Student: Which surface of bacterial thioredoxin does this nanobody cover?

The target sequence: MAVQHINDDEYDKLVKEGKPLVVDFWAPWCGPCRMIGPIFEEISNTLGDKVTFAKINVDENQKAASQNGVTSIPSIIFFKDGKRIDTLIGAVPKPMLEQKIKAVFAIQ

The starting nanobody: QVQLVESGGGLVQPRGSLRLSCAASGFTVSKYFMSWYRQAPGKEREMVSTIFGKKGFTNYSDSVKGRFTISRDNAKNTVYLHMNSLKPEDTAVYYCNAGGYSDNPWGQGTQVTVSS

Structure prediction before any mutation:
């Protein structure tokens, strides 16, 4: 499963669909975001059938970041049933991010 | 070395105005989420306003929306908070912060006191 590259309108649609969703808020100028990007993609290849993976560029898309009160990037925000259920701020190693995604969505 | 220096605080009457400044060194403000936070005595620090992205997108807490304006001057590497229609509940120490990078310290802050 590929990470979806979304804009604000697509973000709103995905959240409203209510399925397990994890969104990477990033920007091209953000060094730590470049570290997370490949890790996020790798995890989507193993968990993408159970969780929707998306990334949104905050340099081009103001609304989603503003609505979620984003004050730093990378921010990984978790949604289910149309609601934000968790947030992870900052770059972390792949095992930590994968474990977080599994825990948030109760995936074995 | 990263540093953030807040200034421009003071004593002001209700409905008055102040402009706070956050001078940054050691990094470029346009490459960060630059935020103002405030902390009143006995309360937790809360976000007030943020400016981010190359276009300078802004966000405000509900308590200050319509009264405060955040801006930045990339040439001076400085972020501003223009505060209008000040209320006694705006009394706090105001801090700026650069979000998204782990080594960014908080400054000493600048005191804003709105007389009752």
């Amino acid at each position: 499963m590929a990470v979806q590259h979304i804009n604000d309108d697509e973000y709103d649609k995905l959240v409203k669909e209510g399925k397990p969703l994890v969104v990477d808020f990033w920007a091209p100028w953000c060094g730590p975001c470049r570290m997370i990007g490949p890790i996020f993609e790798e995890i989507s290849n193993t968990l993408g059938d159970k969780v929707t993976f998306a990334k949104i560029n905050v340099d081009e898309n103001q609304k989603a970041a503003s609505q979620n009160g984003v004050t730093s990037i990378p921010s990984i925000i978790f949604f289910k049933d149309g609601k934000r259920i968790d947030t992870l701020i900052g770059a972390v190693p792949k095992p930590m991010l994968e474990q977080k995604i599994k825990a948030v969505f109760a995936i074995q | 070395q990263v540093q953030l220096v807040e200034s421009g605080g003071g004593l002001v009457q209700p409905r008055g105005s102040l402009r706070l400044s956050c001078a940054a060194s050691g990094f470029t403000v346009s490459k960060y989420f630059m935020s103002w936070y405030r902390q009143a005595p006995g309360k937790e620090r809360e976000m007030v306003s943020t400016i981010f992205g190359k276009k300078g997108f802004t966000n405000y807490s509900d308590s200050v929306k319509g009264r405060f304006t955040i801006s930045r001057d990339n040439a001076k590497n400085t972020v501003y908070l223009h505060m209008n229609s000040l209320k006694p509940e705006d009394t706090a120490v105001y801090y700026c912060n650069a979000g998204g990078y782990s080594d960014n310290p908080w400054g000493q802050g600048t005191q804003v006191t709105v007389s009752s």

Tutor: It covers a patch of loops and adjoining helix, including the target's W29, V58, D59, Q62, A65, S66 and the stretch from V70 to I73. All the structures and shifts in binding we discuss are computed predictions, not experimental observations. Each trial alters the best design so far, the incumbent.

Student: The first change is G100L in CDR3, where the glycine only grazes the target's P32, S72 and I73. What happens?

Tutor: The modelled interaction gets stronger, and L100 is kept. The leucine has no steady target contact, so its own contacts don't explain the gain. Elsewhere, binder K55 gains a salt bridge to target E60, while binder Y101 hydrogen-bonds to the target's W29 backbone and rests against C30. Perhaps replacing a flexible glycine settles the loop.

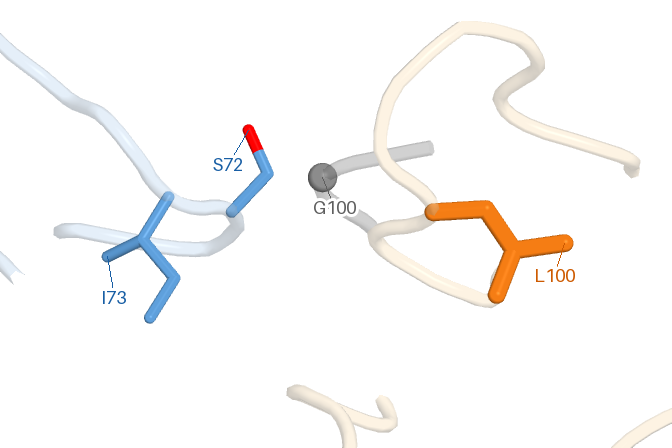
G100L beside target S72 and I73, with the old side chain gray, the new one orange and target residues blue. In every panel, a dashed line is a polar contact in that particular model; the discussion ignores those that don't recur across predictions.

Student: Next door, binder G99 lightly touches target T71 and S72. How does G99S fare?

Tutor: Predicted affinity is much lower, and the model cannot place the binder with confidence. There may be no room for even a small side chain, or the loop may need a backbone shape that glycine allows.

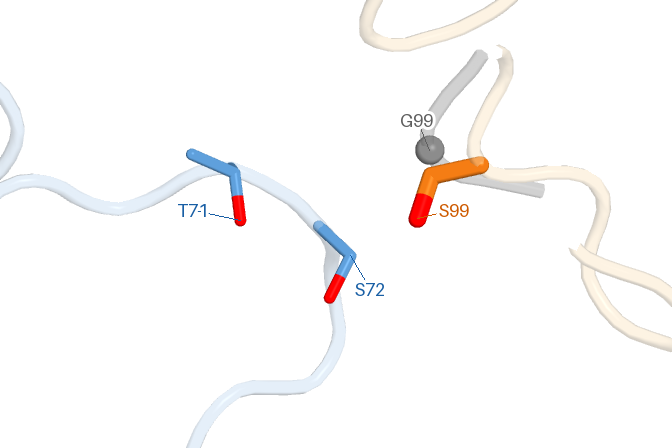
G99S with target T71 and S72.

Student: And G99R, at that same spot by target T71 and S72?

Tutor: By the model, it is far less likely to bind, so G99 stays. No reliable complex emerges. With small serine and long arginine both failing, glycine itself seems to matter.

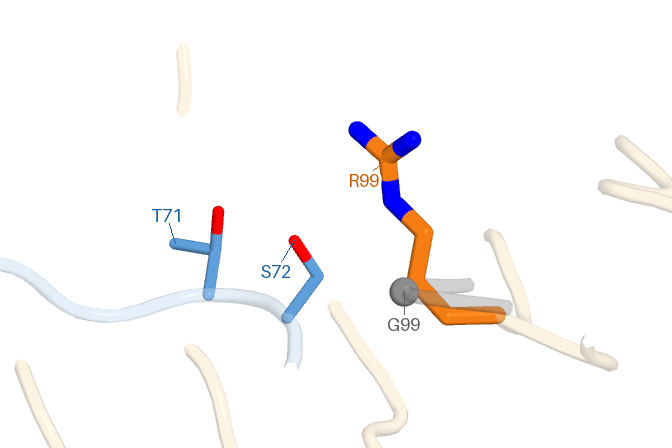
G99R with target T71 and S72.

Student: In CDR2, K54 lies against target D59 and makes a backbone hydrogen bond with it. What does K54R do?

Tutor: This design is predicted to bind more tightly and becomes the incumbent. Arginine keeps both contacts and adds a salt bridge to D59, while binder F33 picks up packing against target W29. The charge is unchanged, so the likely advantage is the reach and shape of the guanidinium group, which pairs well with a carboxylate.

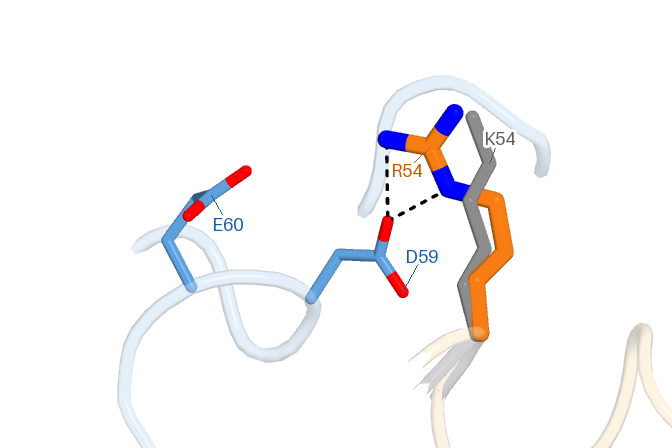
K54R near target D59 and E60.

Student: What about G53R? That binder glycine just brushes target D59.

Tutor: The modelled interaction gets much weaker, with no trustworthy binding arrangement. A nearby acid doesn't guarantee a salt bridge, and here a bulky side chain probably crowds or distorts the CDR2 turn.

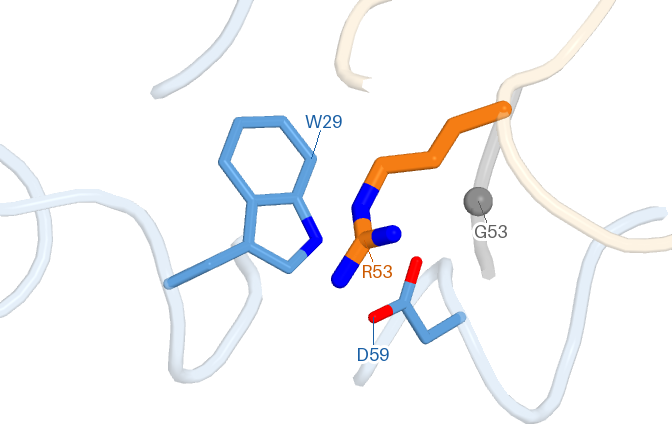
G53R near target W29 and D59.

Student: Binder F57 lies along target E60, N61 and Q62. What comes of F57I?

Tutor: It is expected to be a far weaker binder, and its placement becomes uncertain. Isoleucine is hydrophobic too, but a flat ring can spread over a polar stretch in a way a short, branched side chain presumably cannot.

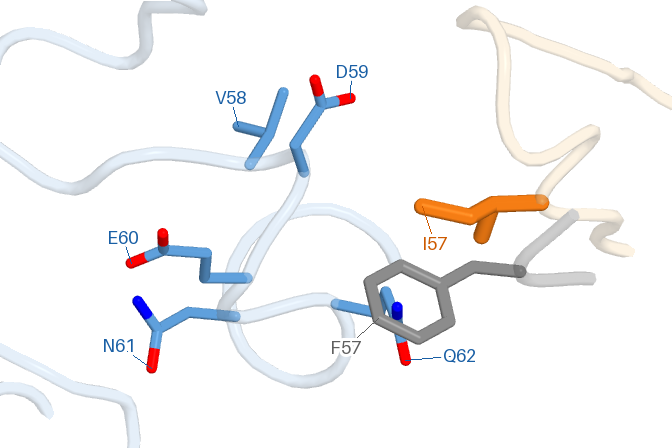
F57I with target V58, D59, E60, N61 and Q62.

Student: F52N and F57Y come together. Binder F52 contacts target Q62 and A65, and F57 covers target E60 through Q62. What is the result?

Tutor: Predicted affinity is far lower, and both phenylalanines stay. There is no dependable structure to inspect. Asparagine removes a nonpolar ring and tyrosine adds a hydroxyl; either could be costly, and this trial can't separate them.

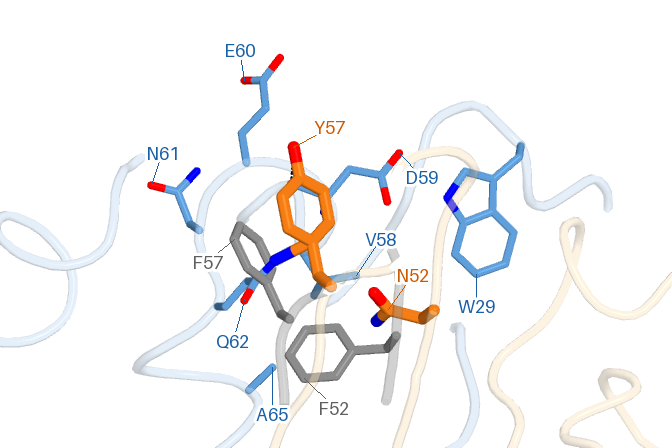
F52N and F57Y with target W29, V58 through Q62, and A65.

Student: In CDR1, K31 and Y32 each only skim target W29. What follows from K31L with Y32T?

Tutor: The pair is predicted to bind much more tightly, and both changes join the incumbent. L31 now packs against W29, T32 still only skims it, and binder F52 gains contact with target V58. Leucine plausibly suits the tryptophan's nonpolar face better than charged lysine does, but neither change appears alone, so the credit belongs to the pair.

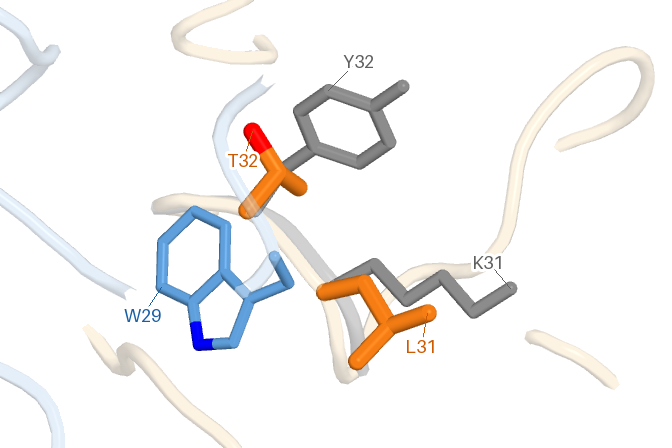
K31L and Y32T beside target W29.

Student: Binder F33 nestles among target W29, V58, V70, T71, S72 and I73. How does F33L do?

Tutor: The model makes it much less likely to bind and finds no convincing way to seat it. Leucine keeps the nonpolar character but is probably too short to span this patch.

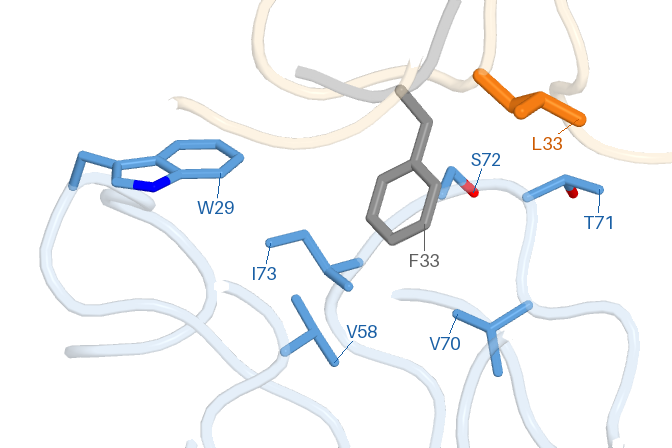
F33L among target W29, V58 and V70 through I73.

Student: F33Y adds a hydroxyl to the ring that makes those same contacts. What then?

Tutor: The modelled interaction gets far weaker. Tyrosine still meets target V70, T71 and S72 but loses W29, V58 and I73. Binder F52 also loses target A65, binder F57 loses target N61, and binder T58 loses its backbone hydrogen bond to target Q62. Making room for the hydroxyl may shift the whole binder.

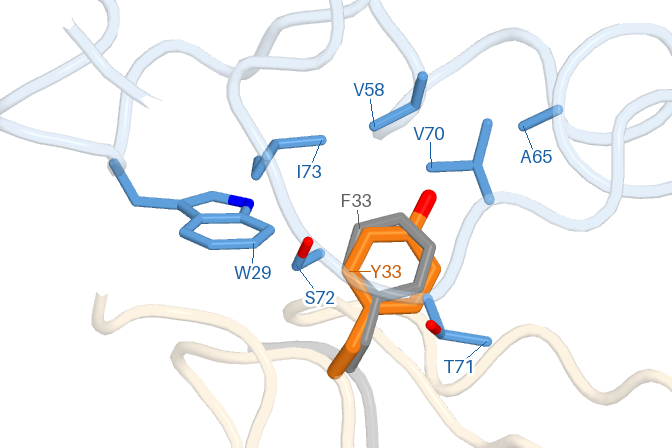
F33Y among target W29, V58, A65 and V70 through I73.

Student: And F33M, in that same patch?

Tutor: Predicted affinity is lower, though the drop is smaller than with leucine or tyrosine. Methionine holds target V70 through I73 but gives up W29 and V58. Its flexible chain seems able to follow one side of the patch without matching the ring's breadth.

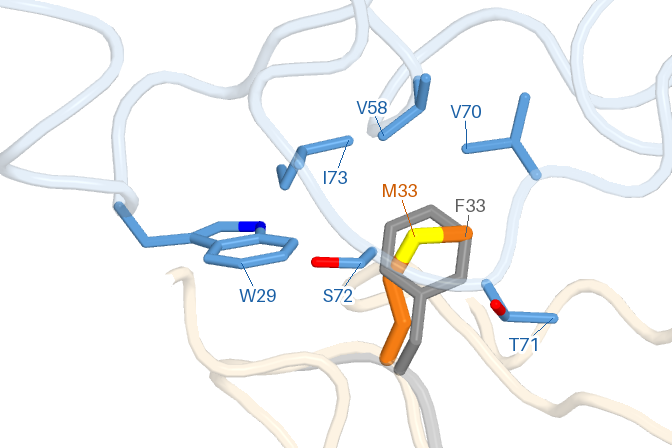
F33M among target W29, V58 and V70 through I73.

Student: Now R54P comes with G99R. In the incumbent, R54 leans on target W29 and D59, with its backbone hydrogen bond and salt bridge to D59, while G99 grazes target T71, S72 and I73. How does this go?

Tutor: It is expected to be a much weaker binder, with no well-defined complex. Proline cannot form the salt bridge, but G99R was already very damaging alone, so we learn little about the proline's share.

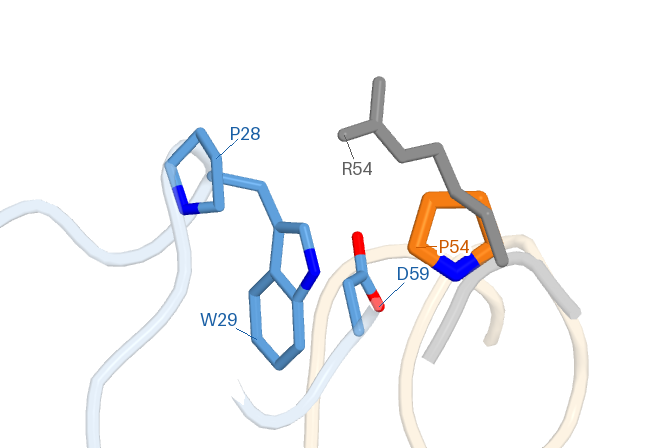
R54P near target P28, W29 and D59.

Student: Binder S35 makes only slight contact with target T71. What does S35G bring?

Tutor: It is predicted to bind far more weakly, and the model can't settle on a placement. So faint a contact doesn't explain that. Serine may support the strand carrying binder F33 and Y37, which glycine could loosen.

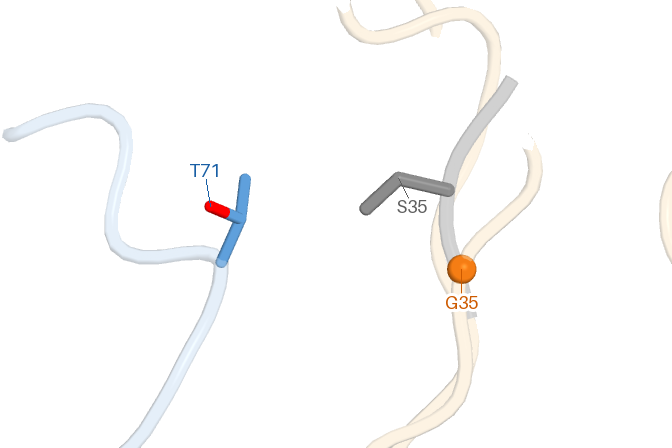
S35G beside target T71.

Student: What about R54P with F57L? The arginine engages target W29 and D59, and the phenylalanine covers target E60 through Q62.

Tutor: Predicted affinity is much lower. P54 keeps only target W29, and L57 meets target D59 and Q62. Binder L31, F33 and F52 lose their packing with target W29, V58 and Q62, respectively. New hydrogen bonds, from binder N59 to target S66 and a backbone one from binder G99 to target S72, don't compensate. Losing the salt bridge and the ring could both contribute.

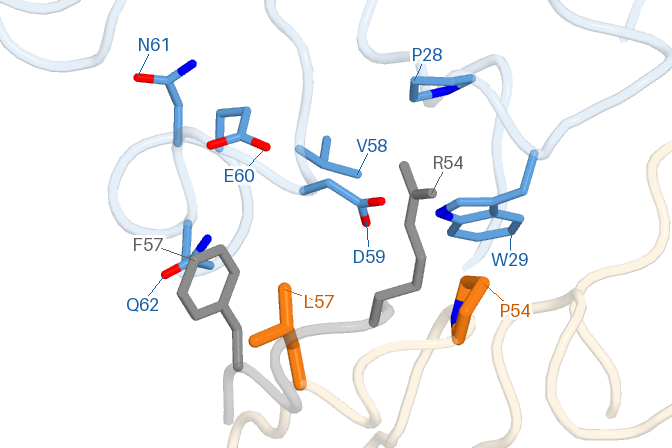
R54P and F57L with target P28, W29 and V58 through Q62.

Student: Binder K55 forms a salt bridge with target E60. How does K55H compare?

Tutor: The modelled interaction gets weaker, so lysine stays. Histidine only brushes target D59 and E60, and binder F52 loses target V58. Being shorter and mostly uncharged at neutral pH, histidine is probably a poor partner for the glutamate.

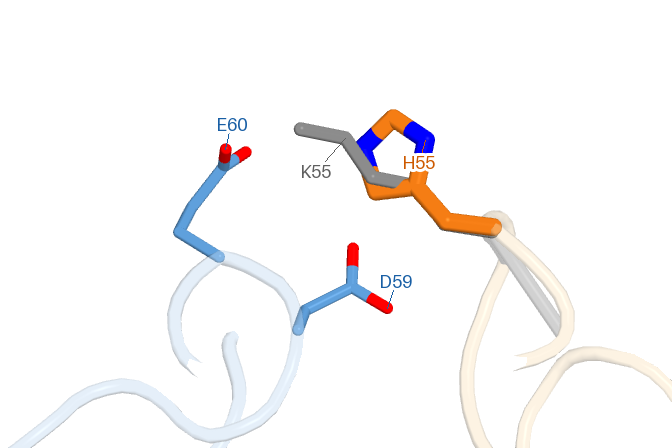
K55H near target D59 and E60.

Student: Binder F52 sits against target V58, Q62 and A65. What happens with F52I?

Tutor: By the model, the design is much less likely to bind. Isoleucine hardly reaches V58 and misses the other two, although binder N59 gains a hydrogen bond to target S66. Bridging from the target's loop to its helix seems to require the ring's reach.

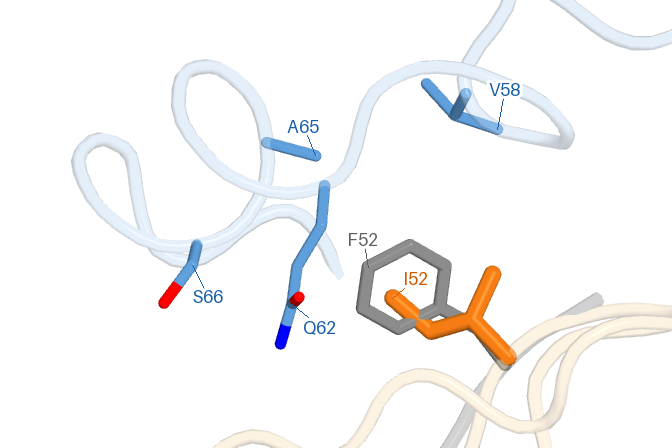
F52I with target V58, Q62, A65 and S66.

Student: R54D replaces the arginine that rests on target W29 and pairs with target D59. What is the effect?

Tutor: It is predicted to bind much more weakly, and no credible arrangement appears. Aspartate would put a negative charge near the target's D59 and E60, likely turning attraction into repulsion.

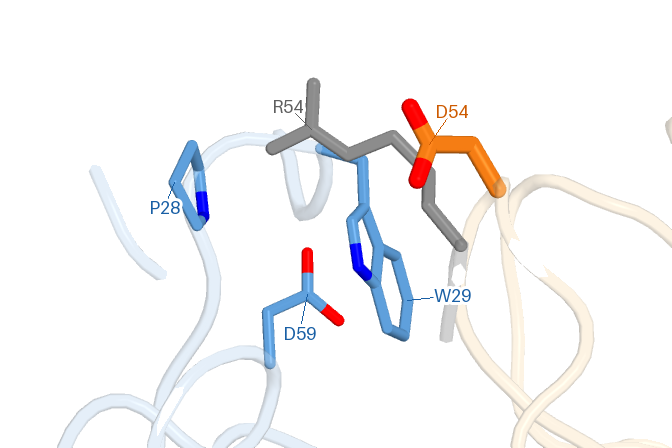
R54D near target P28, W29 and D59.

Student: Back at binder F33, with its contacts to target W29, V58 and V70 through I73, what does F33V do?

Tutor: Predicted affinity is far lower, and the binder's position is unresolved. Valine is smaller even than leucine and would presumably leave much of the space empty.

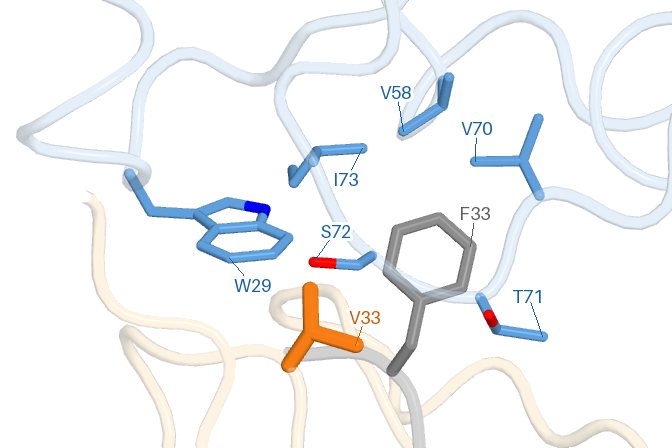
F33V among target W29, V58 and V70 through I73.

Student: And F33W, which puts a larger ring among those same target residues?

Tutor: That is expected to be a far weaker binder, again without a reliable placement. Tryptophan is probably too bulky. Together, the variants here suggest a space closely matched to phenylalanine.

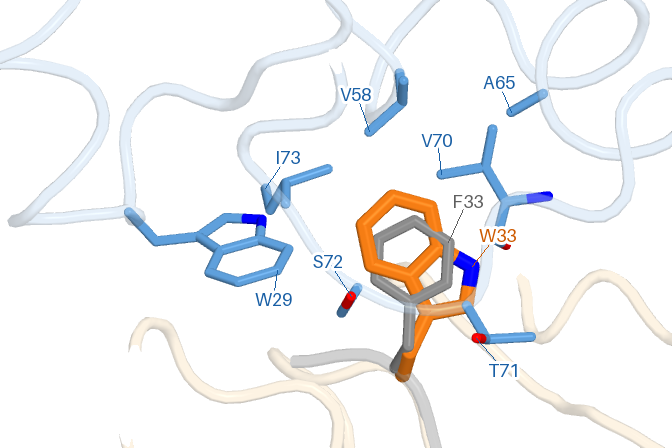
F33W among target W29, V58, A65 and V70 through I73.

Student: Which design comes out best overall?

Tutor: The incumbent carrying K31L, Y32T, K54R and G100L. It is predicted to bind much more tightly than the starting nanobody, and the model is confident about its interface.

Its sequence: QVQLVESGGGLVQPRGSLRLSCAASGFTVSLTFMSWYRQAPGKEREMVSTIFGRKGFTNYSDSVKGRFTISRDNAKNTVYLHMNSLKPEDTAVYYCNAGLYSDNPWGQGTQVTVSS

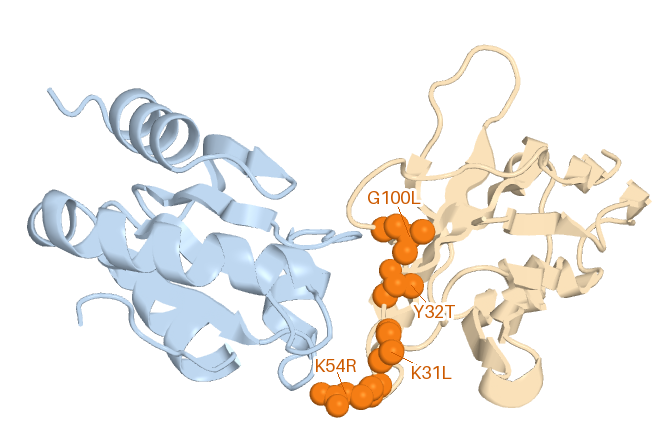
The whole final complex, with the target pale blue, the binder pale orange and side chains that differ from the start as orange spheres.

Student: So what does this target want from a binder?

Tutor: The predictions favor phenylalanines at binder positions 33, 52 and 57. F33 spans target W29, V58 and V70 through I73, F52 covers target V58, Q62 and A65, and F57 lies along target E60 through Q62. Beside these rings they favor long, positive side chains, with binder R54 facing target D59 and binder K55 facing target E60. Near target W29 they favor binder L31 together with T32.

Around that core, the model has binder Y37, T58 and N59 hydrogen-bonding to target T71, Q62 and S66, respectively, and binder Y101 resting on target C30 and P32, though no trial varies those positions. Binder residues with little direct contact count too: the predictions favor glycine at 53 and 99, serine at 35 and leucine at 100. They argue against a negative charge facing the target's acidic pair, and against treating other hydrophobic or aromatic side chains as interchangeable with a well-fitted phenylalanine.